# Nanobody Substitutions Against the Copper Chaperone PCu(A)C

## Sequences and site

The target was the copper chaperone PCu(A)C from *Povalibacter* sp., possibly a single domain of the full protein. The binder was a nanobody of 112 residues. Both chains are numbered sequentially from their first residue, so binder positions do not follow an antibody numbering scheme.

Target sequence: MKPRRSLLMAALALIALHGCGQAQGPSVTVRDAWSPAAPPGAAVVAIYGELIADRDDVLIRIRTPAADRVELHATSEENGMMKMRPVTRLELKAGTPVQLAPGGMHLMVMGLHEPIAAGGEIPVTFEFEHAGKIAVSARVNAPQ

Starting binder sequence: EVQLVESGGGLVQAGGSLRLSCVASGINIGFLAIAWYRQPPGNERDWVATIVDTEIFYADSVKGRFTVSRDNAKNTLYLQMNSLEPEDTATYYCWDIMFDIWGQGTLVTVSS

Backbone model:
């Protein structure tokens, strides 16, 4: 009869649980994704929100099943006039939020397949070089 | 401040043509995401056409009859409307998708 080894095995199991650092979840968070209320039949809408990375990363693709494609656009000022340009790669610096906002950088959802009602949602998948795919839902605002 | 101003509306007989203008200020029209909408009397706004960069989208009801074009030197977007029908009677608006800004509209009346 050897009951003593059972107690030692239980103690070793507890030690193993204390020694493990856990991998964190996705290193990029997409917060507060939203779209302005689009009038009925809109073929193109904008999506706004915030991207924040725990470590340096690059956004390389955005997709949605709701439309033909999603493009990232940035605005700049040239000779006192704002202009918009597609961005194919967006660098994220660790700890520095990137705002997607009216008048700034934003997503353009191009070729909507069906109307999106106010209060509805647009599913969006962001793809990062390091963090991989991050899926969110952008809320469509009510008309004001 | 970004502003959009529509003009060029008027009375036209069915089968006729009009060209609408949308003049932008505070932003470069050449790289905007701008839509044309129309509001028939007593109805909701209906989508007509959208331009994003160089890509143009049209509603099925206007394909082949309406054409969007751009004059960057005048910071102006155009809607050429041909083969007009009474159902095209509406107030026409431009909408800046990025800034969520509307112009005040220009009225088009198509008489039979």
């Amino acid at each position: 009869m050897k009951p003593r080894r059972s107690l030692l095995m239980a103690a070793l199991a507890l030690i193993a649980l204390h020694g493990c650092g856990q991998a964190q979840g996705p290193s990029v968070t997409v917060r507060d994704a939203w779209s302005p209320a689009a009038p009925p039949g809109a073929a193109v809408v904008a999506i706004y929100g915030e991207l924040i990375a725990d470590r340096d990363d690059v956004l390389i693709r955005i997709r949605t099943p709701a439309a033909d494609r999603v493009e990232l656009h940035a605005t700049s000022e040239e000779n006192g006039m704002m202009k918009m340009r597609p961005v194919t790669r967006l660098e994220l610096k660790a700890g520095t939020p990137v705002q997607l906002a009216p008048g700034g950088m934003h997503l353009m959802v191009m070729g909507l397949h069906e109307p999106i009602a106010a209060g509805g949602e647009i599913p969006v998948t962001f793809e990062f070089e390091h963090a991989g795919k991050i899926a969110v839902s952008a809320r469509v605002n009510a008309p004001q | 401040e970004v502003q959009l101003v529509e003009s060029g509306g008027g009375l036209v007989q069915a089968g006729g043509s009009l060209r609408l203008s949308c003049v932008a200020s505070g932003i470069n029209i050449g790289f905007l995401a701008i839509a044309w909408y129309r509001q028939p009397p007593g109805n909701e706004r209906d989508w007509v056409a959208t331009i994003v960069d160089t890509e143009i989208f049209y509603a099925d009801s206007v394909k082949g009859r309406f054409t969007v074009s751009r004059d960057n030197a005048k910071n102006t977007l155009y809607l050429q409307m041909n083969s007009l029908e009474p159902e095209d009677t509406a107030t026409y608006y431009c909408w800046d998708i990025m800034f969520d800004i509307w112009g005040q509209g220009t009225l088009v009346t198509v008489s039979s």

Every structure and every outcome described here was computed; none was measured in an assay.

The target surface at this site had three characters. Its strands offered a greasy, methionine-rich face (M82, M84, M108 and M110, with V44 and A46). Basic residues, R69 and K83, stood among them, with H73 and H106 close by. A loop from P39 to A43 supplied small, mostly nonpolar residues and exposed backbone.

In the starting model, the binder's framework residues Y37, W47 and W102 lay along the proline-rich loop, together with W95 of CDR3. From CDR2, T50, V52 and F57 covered V44, the last two also reaching M110, while E55 formed a salt bridge with R69. In CDR1, N28 paired backbone to backbone with M82 and lay against K83, F31 covered K83 and M84, and A33 touched M108. In CDR3, I97 and M98 sat over the central strands, and F99 lay against M82 and G103.

## L32A

With L32A, the binder was predicted to hold the target more firmly than the starting design. Position 32 lies in CDR1, where the leucine had only grazed target M84, and the alanine did the same. The differences appeared nearby: F31 gained a backbone-to-backbone hydrogen bond with M84, and M98 gained one with G103, while M98 gave up its backbone bond to Y48 and I97 its contact with V45. The large side chain had probably contributed little through its own contact, so trimming it cost little. L32A was carried forward into the incumbent.

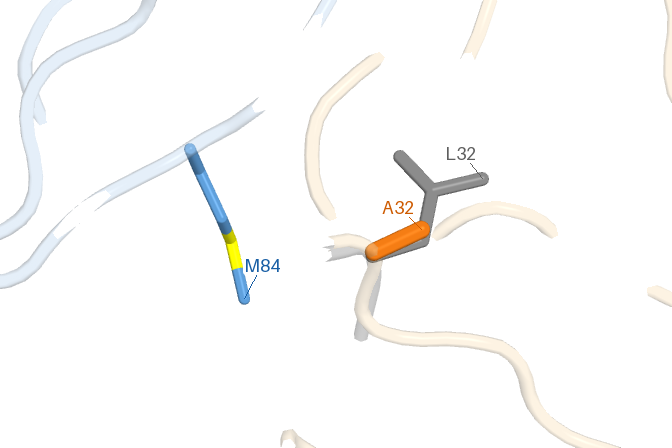
Close-up of L32A beside target M84, with the old side chain in gray, the new one in orange and the target in blue. These views use one predicted model apiece and draw its polar contacts as dashes; the text goes by what most predictions agree on, which may be fewer bonds.

## A33D with M98F

It was the pair A33D and M98F whose consequences were computed next: binding was predicted to worsen by a large margin. In the incumbent, A33 of CDR1 lay against target M84 and M108, and M98 of CDR3 covered T75, M84 and H106 while its backbone paired with G103. In the variant, neither new residue could be placed reliably, so no replacement contacts can be described. A charged aspartate would be expected to sit poorly against two methionines, but the pair does not show which substitution did the damage. The incumbent was unchanged.

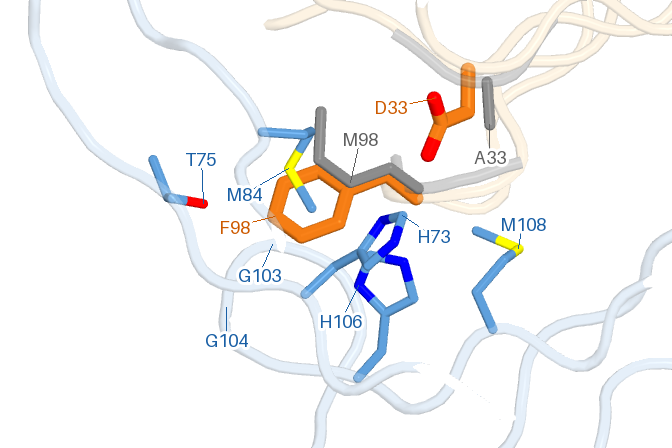
Close-up of A33D and M98F with target residues H73, T75, M84, G103, G104, H106 and M108.

## A33L

The complex carrying A33L was likely far worse than the incumbent, according to the prediction. This substitution stood alone, so the loss belonged to position 33. The new leucine touched the same two target residues as the alanine, M84 and M108, and was as nonpolar as its surroundings. The contact pattern therefore does not explain the result. Size is the plainest difference, and the space beside these methionines may simply have suited a small side chain. The alanine was retained.

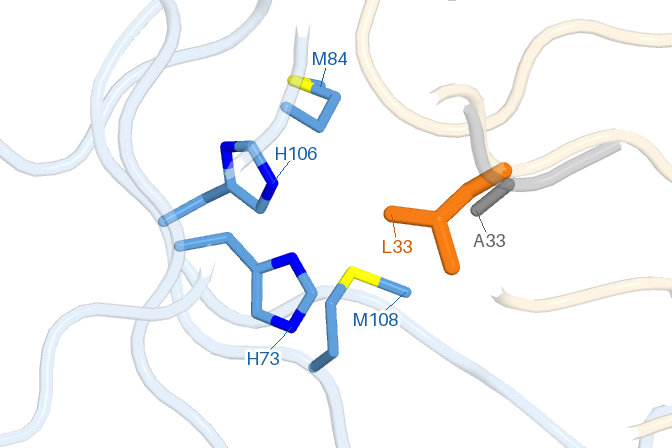
Close-up of A33L with target residues H73, M84, H106 and M108.

## F31Y with A32H

If the binder underwent F31Y and A32H together, its complex with the target was expected to form less readily. Both positions are in CDR1. Y31 kept the contact with target K83 and the backbone bond with M84, and its side chain also reached M84. H32 went from grazing M84 to lying against M82 and K83, with a side-chain hydrogen bond to the backbone of M82. The one loss was that A33 no longer touched M84. On contacts alone the variant looked richer, so they do not account for the decline, nor can it be assigned to either substitution. Neither was kept.

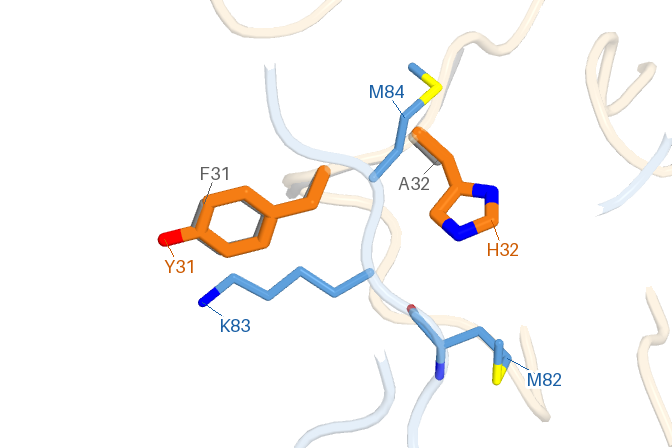
Close-up of F31Y and A32H with target residues M82, K83 and M84.

## I27Y with F31Q

In this model, I27Y and F31Q appeared to leave the binder worse at binding the target than the incumbent. At position 27 in CDR1, tyrosine lay against target M82 just as isoleucine had. Position 31 changed more: glutamine lost the contact with K83 and the backbone bond with M84, and merely skimmed M84, R85 and P86. A33 also lost its touch on M84. The missing backbone bond may have contributed to the weaker prediction, although the two substitutions were not separated. The incumbent stood.

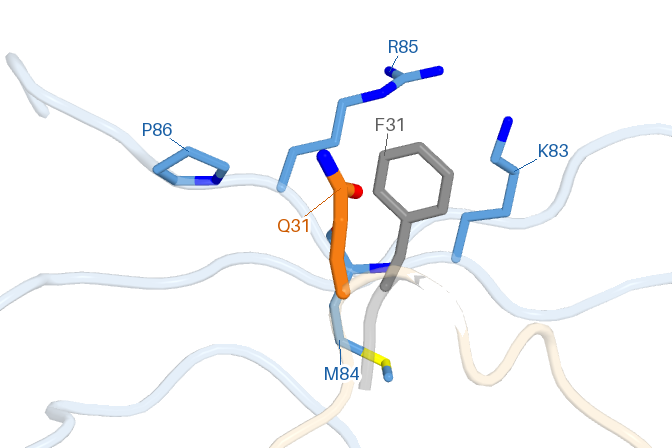
Close-up of F31Q with target residues K83, M84, R85 and P86.

## A32K

For the variant A32K, target binding was predicted to be diminished. The lysine did more at the surface than the alanine, lying against target M84 instead of grazing it, and N28 gained a contact with M81. The neighbors paid for this. G26 lost its backbone bond with M82, while F31 lost both its contact with K83 and its backbone bond with M84. One new side-chain contact probably did not make up for two lost backbone bonds. A32 stayed in the incumbent.

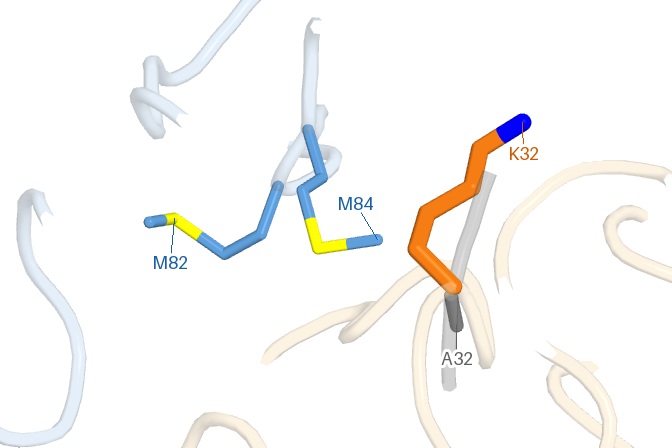
Close-up of A32K with target residues M82 and M84.

## G26N with F31M

With G26N and F31M, the binder was predicted to hold the target about as firmly as the incumbent. N26, in CDR1, kept the backbone bond that G26 had made with target M82. M31 kept both the contact with K83 and the backbone bond with M84, and added a contact with R85. Methionine is flexible and nonpolar, and it seems to have stood in adequately for phenylalanine on this edge of the site. The variant brought no clear gain and was not carried forward.

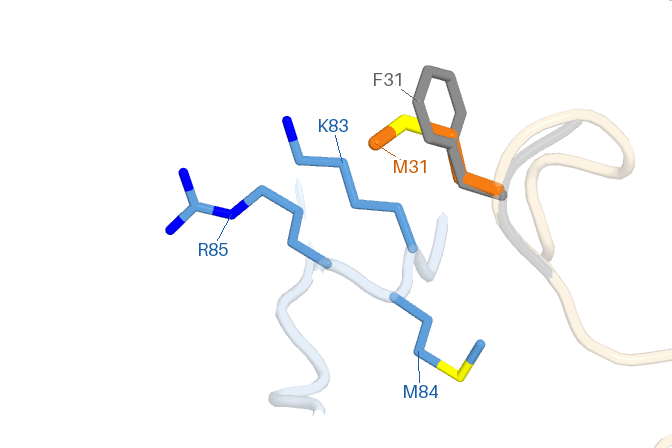
Close-up of F31M with target residues K83, M84 and R85.

## E55S

It was E55S whose consequences were computed next: binding was predicted to improve. In CDR2, E55 had formed a salt bridge with target R69, and the shorter, neutral S55 made a hydrogen bond to the same arginine. F31 gained a contact with R85, but I97 lost M108, F99 lost G103, and M98 lost its backbone bond with G103. The contact list alone would not have forecast a gain. One possible reason is that a neutral serine gives up less than a charged glutamate when it leaves water for the interface. E55S joined the incumbent.

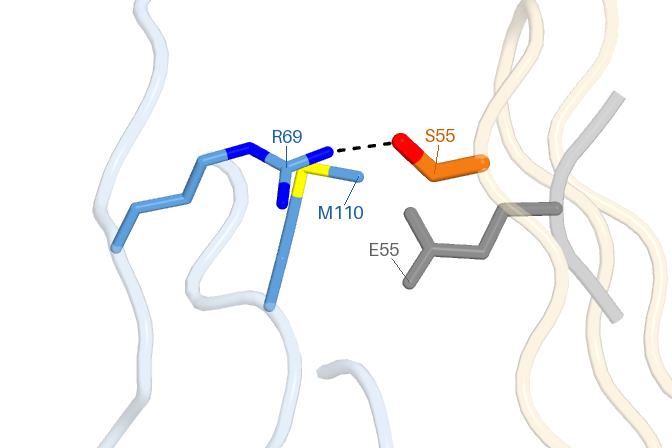
Close-up of E55S with target residues R69 and M110.

## F31L with D53N

The variant with F31L and D53N was likely about equal to the incumbent, as predicted. In CDR1, L31 kept the contact with target K83 and the backbone bond with M84, but no longer touched R85. In CDR2, D53 had only grazed P86, and N53 grazed H73, M84 and P86. Since the backbone bond survived and position 53 remained at the margin of the interface, a small overall effect is unsurprising. Neither substitution was adopted.

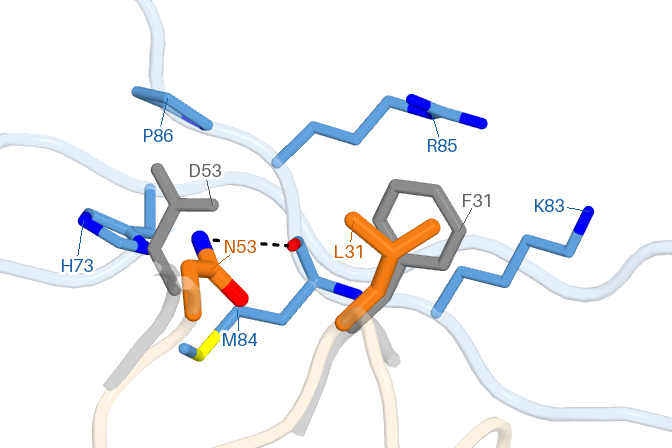
Close-up of F31L and D53N with target residues H73, K83, M84, R85 and P86.

## F31G with M98L

If the binder underwent F31G and M98L, its complex with the target was expected to form more readily. G31 had no side chain to lay against target K83 and R85, so those contacts vanished, but its backbone bond with M84 remained. In CDR3, L98 kept M98's contacts with M84 and H106 and added M108. A branched, nonpolar leucine is a natural match for a methionine-lined surface, which may have helped. Because the two changes arrived together, however, the improvement cannot be credited to either. Both were carried forward.

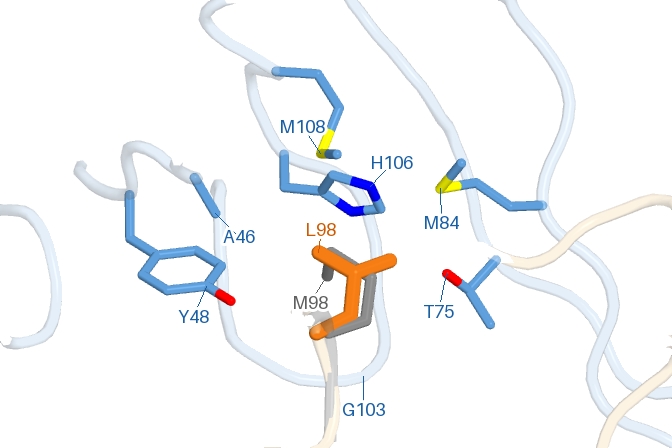
Close-up of M98L with target residues A46, Y48, T75, M84, G103, H106 and M108.

## N28G with L98Y

In this model, N28G and L98Y appeared to leave the binder far worse at binding the target than the incumbent. In CDR1, G28 kept the backbone bond with target M82 but lost the contact with K83. In CDR3, Y98 made more contacts than leucine had: it lay against M84, P102, G103 and H106, and its side chain hydrogen-bonded to the backbone of A101, G103 and G104. It lost M108, however, and elsewhere G31 lost its backbone bond with M84 and V52 its contact with M108. The larger, more polar tyrosine may have disturbed the nonpolar packing around it, though N28G could also have contributed. The incumbent was unchanged.

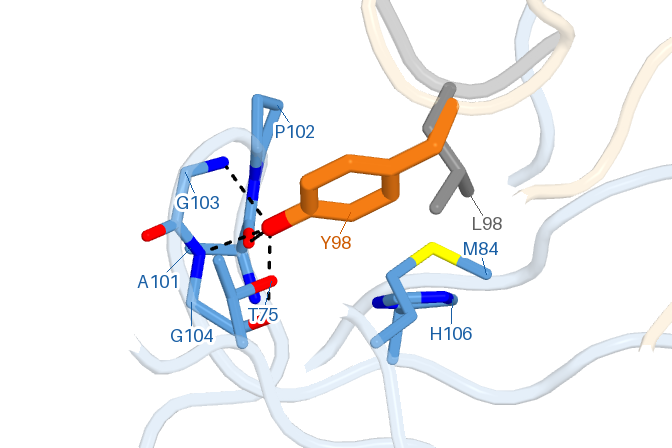
Close-up of L98Y with target residues T75, M84, A101, P102, G103, G104 and H106.

## A33M with L98Y

For the variant A33M with L98Y, target binding was predicted to be greatly diminished. In the incumbent, A33 grazed target M84 and M108, while L98 lay firmly against M84, H106 and M108. Neither M33 nor Y98 settled into a reliable position, so the model offers no contacts from which to explain the loss. Two larger side chains had been introduced into neighboring parts of the same surface, and crowding is a reasonable suspicion. The pair does not reveal which mattered more. A33 and L98 were both retained.

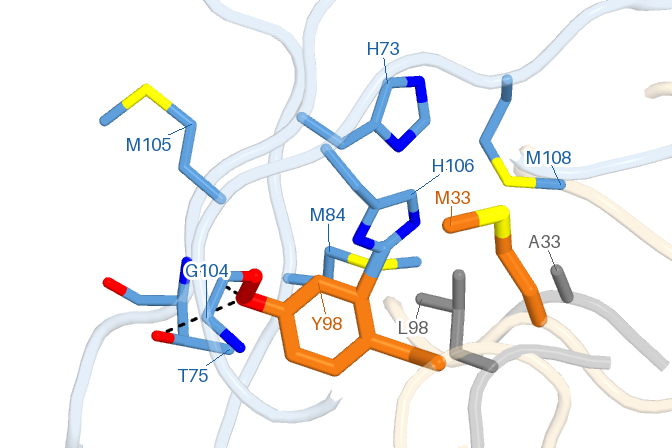
Close-up of A33M and L98Y with target residues H73, T75, M84, G104, M105, H106 and M108.

## I27V

With I27V, the binder was predicted to hold the target about as firmly as before. Valine in CDR1 lay against target M82, as isoleucine had, and the only recorded loss was L98's contact with M108. The two side chains are both branched and nonpolar and differ by a single carbon, which probably explains the small effect. The incumbent kept its isoleucine.

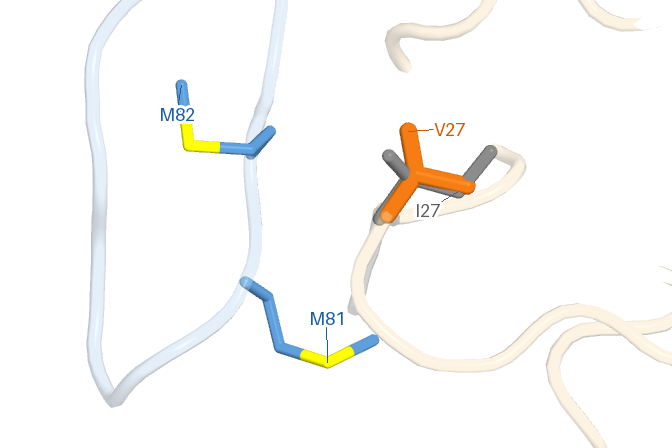
Close-up of I27V with target residues M81 and M82.

## G31Y

It was G31Y whose consequences were computed next: binding was predicted to hold at about the incumbent's level. The tyrosine restored a large side chain at position 31, lying against target K83, M84 and R85, and the backbone bond with M84 persisted. These added contacts brought no clear benefit. They may have been too exposed at the rim of the site to count for much, while the backbone bond was common to both versions. The glycine remained.

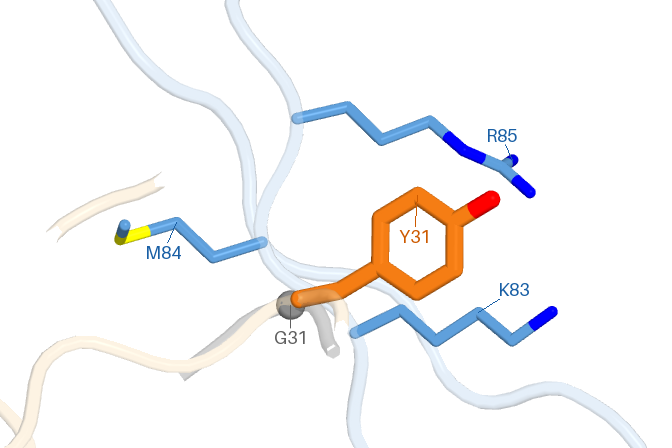
Close-up of G31Y with target residues K83, M84 and R85.

## G26Y

The complex carrying G26Y was likely about equal to the incumbent, by prediction. Glycine 26, near the start of CDR1, met the target through a backbone bond with M82, and tyrosine preserved that bond. No steady contact was recorded for the new aromatic side chain, so its bulk seems to have been neither useful nor harmful here. G26 was kept.

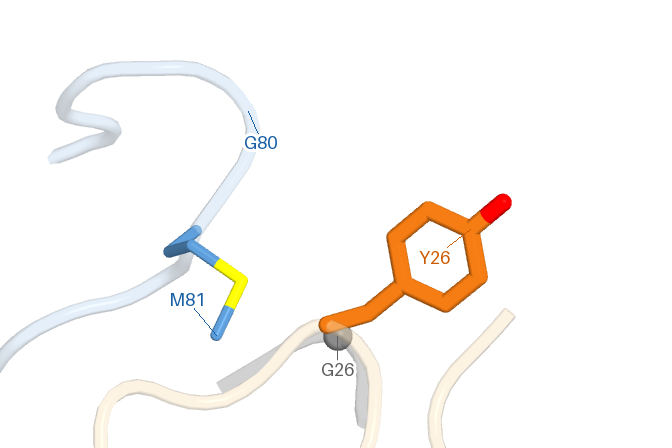
Close-up of G26Y with target residues G80 and M81.

## N28D with F99S

If the binder underwent N28D and F99S, its complex with the target was expected to form more readily. In CDR1, D28 kept the backbone bond with target M82 and the contact with K83, and added a salt bridge with that lysine. In CDR3, F99 had lain against M82, whereas S99 made no steady contact. The opposite charges of aspartate and lysine offer a plausible source of the gain, but F99S came with it and was not tested separately. Both substitutions entered the incumbent.

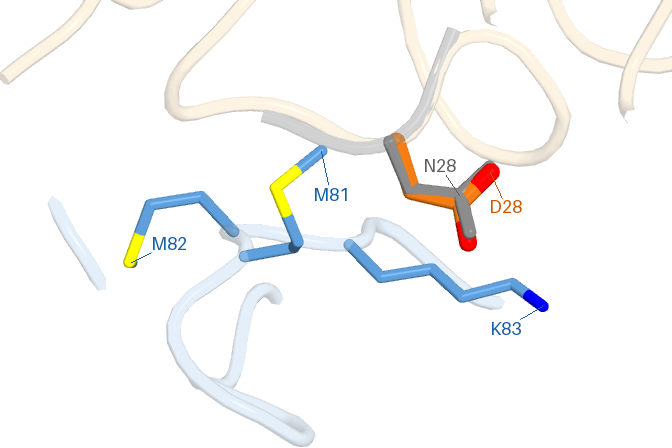
Close-up of N28D with target residues M81, M82 and K83.

## S55A with F57A

In this model, S55A and F57A appeared to leave the binder far worse at binding the target. Both positions are in CDR2. A55 could no longer hydrogen-bond to target R69 and only grazed it. A57 lost every steady contact that F57 had made with A43, V44, M110 and G111. The disturbance reached the framework, where Y37 lost its side-chain bond to the backbone of P40 and W47 its contact with G41. Removing a large aromatic side chain from a nonpolar patch probably hurt, but the share owed to each substitution remains open. Neither was adopted.

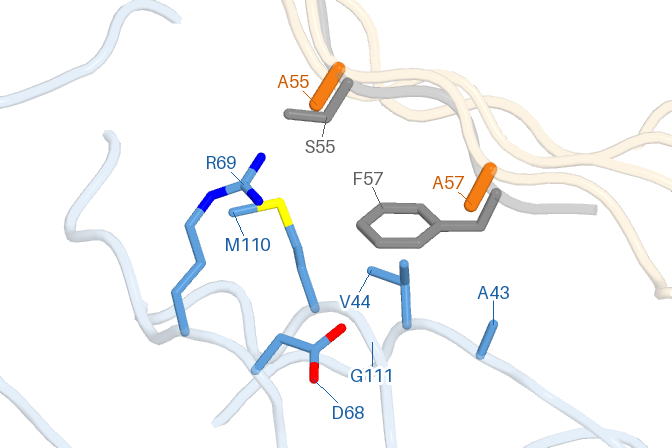
Close-up of S55A and F57A with target residues A43, V44, D68, R69, M110 and G111.

## The final design

The last incumbent was the best design overall. It carried L32A, E55S, F31G, M98L, N28D and F99S, and was predicted to bind far better than the starting design, with a confidently modelled interface.

Final binder sequence: EVQLVESGGGLVQAGGSLRLSCVASGIDIGGAAIAWYRQPPGNERDWVATIVDTSIFYADSVKGRFTVSRDNAKNTLYLQMNSLEPEDTATYYCWDILSDIWGQGTLVTVSS

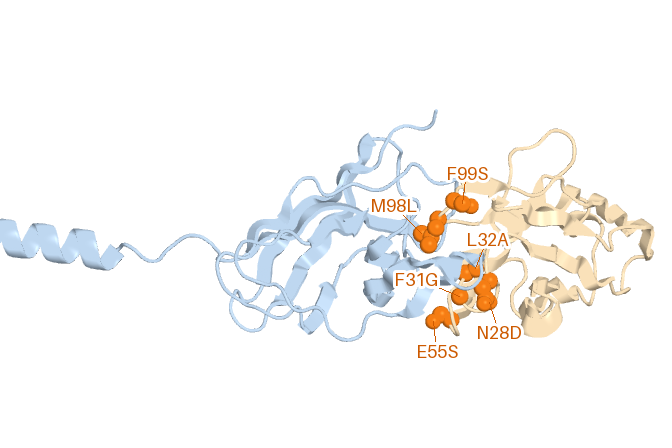
The whole final complex, with the target in pale blue, the binder in pale orange and the side chains that differ from the start shown as orange spheres.

## What this target wants from a binder

The predictions favored a binder that met the methionine-rich strands with compact, nonpolar side chains. At position 33, alanine was the best residue tried: leucine alone was far worse, and aspartate and methionine each appeared in pairs that failed badly. At position 98, methionine and leucine both served, with leucine part of an improved pair. Phenylalanine and tyrosine there occurred only in far worse pairs, which argues for caution about aromatics without proving them at fault. At position 32, alanine was favored over leucine and lysine, and histidine appeared only in a weaker pair.

Along the edge formed by M82 to M84, backbone pairing seemed to matter more than side-chain bulk. Position 31 accepted glycine or tyrosine about equally, and methionine or leucine in neutral pairs, all with the bond to M84 intact. The glutamine pair, which lost that bond, was predicted to be weaker. Positions 26 and 27 were similarly forgiving of the single changes tried.

The basic residues called for measured polarity. Aspartate at position 28 suited K83, though its benefit was never separated from that of F99S. Opposite R69, serine at position 55 was favored over glutamate, so a full salt bridge was not always the better choice.

Finally, F57 covered the nonpolar patch around V44 and M110, and the predictions favored keeping it, with the reservation that its removal was tested only alongside S55A. Y37, W47, W95 and W102 lined the proline-rich loop, while T50, V52 and I97 covered V44. None of these was varied, so their importance is inferred from contacts alone. A cautious next design would leave them in place, keep position 33 small, and avoid changes that break the backbone bonds to M82 and M84.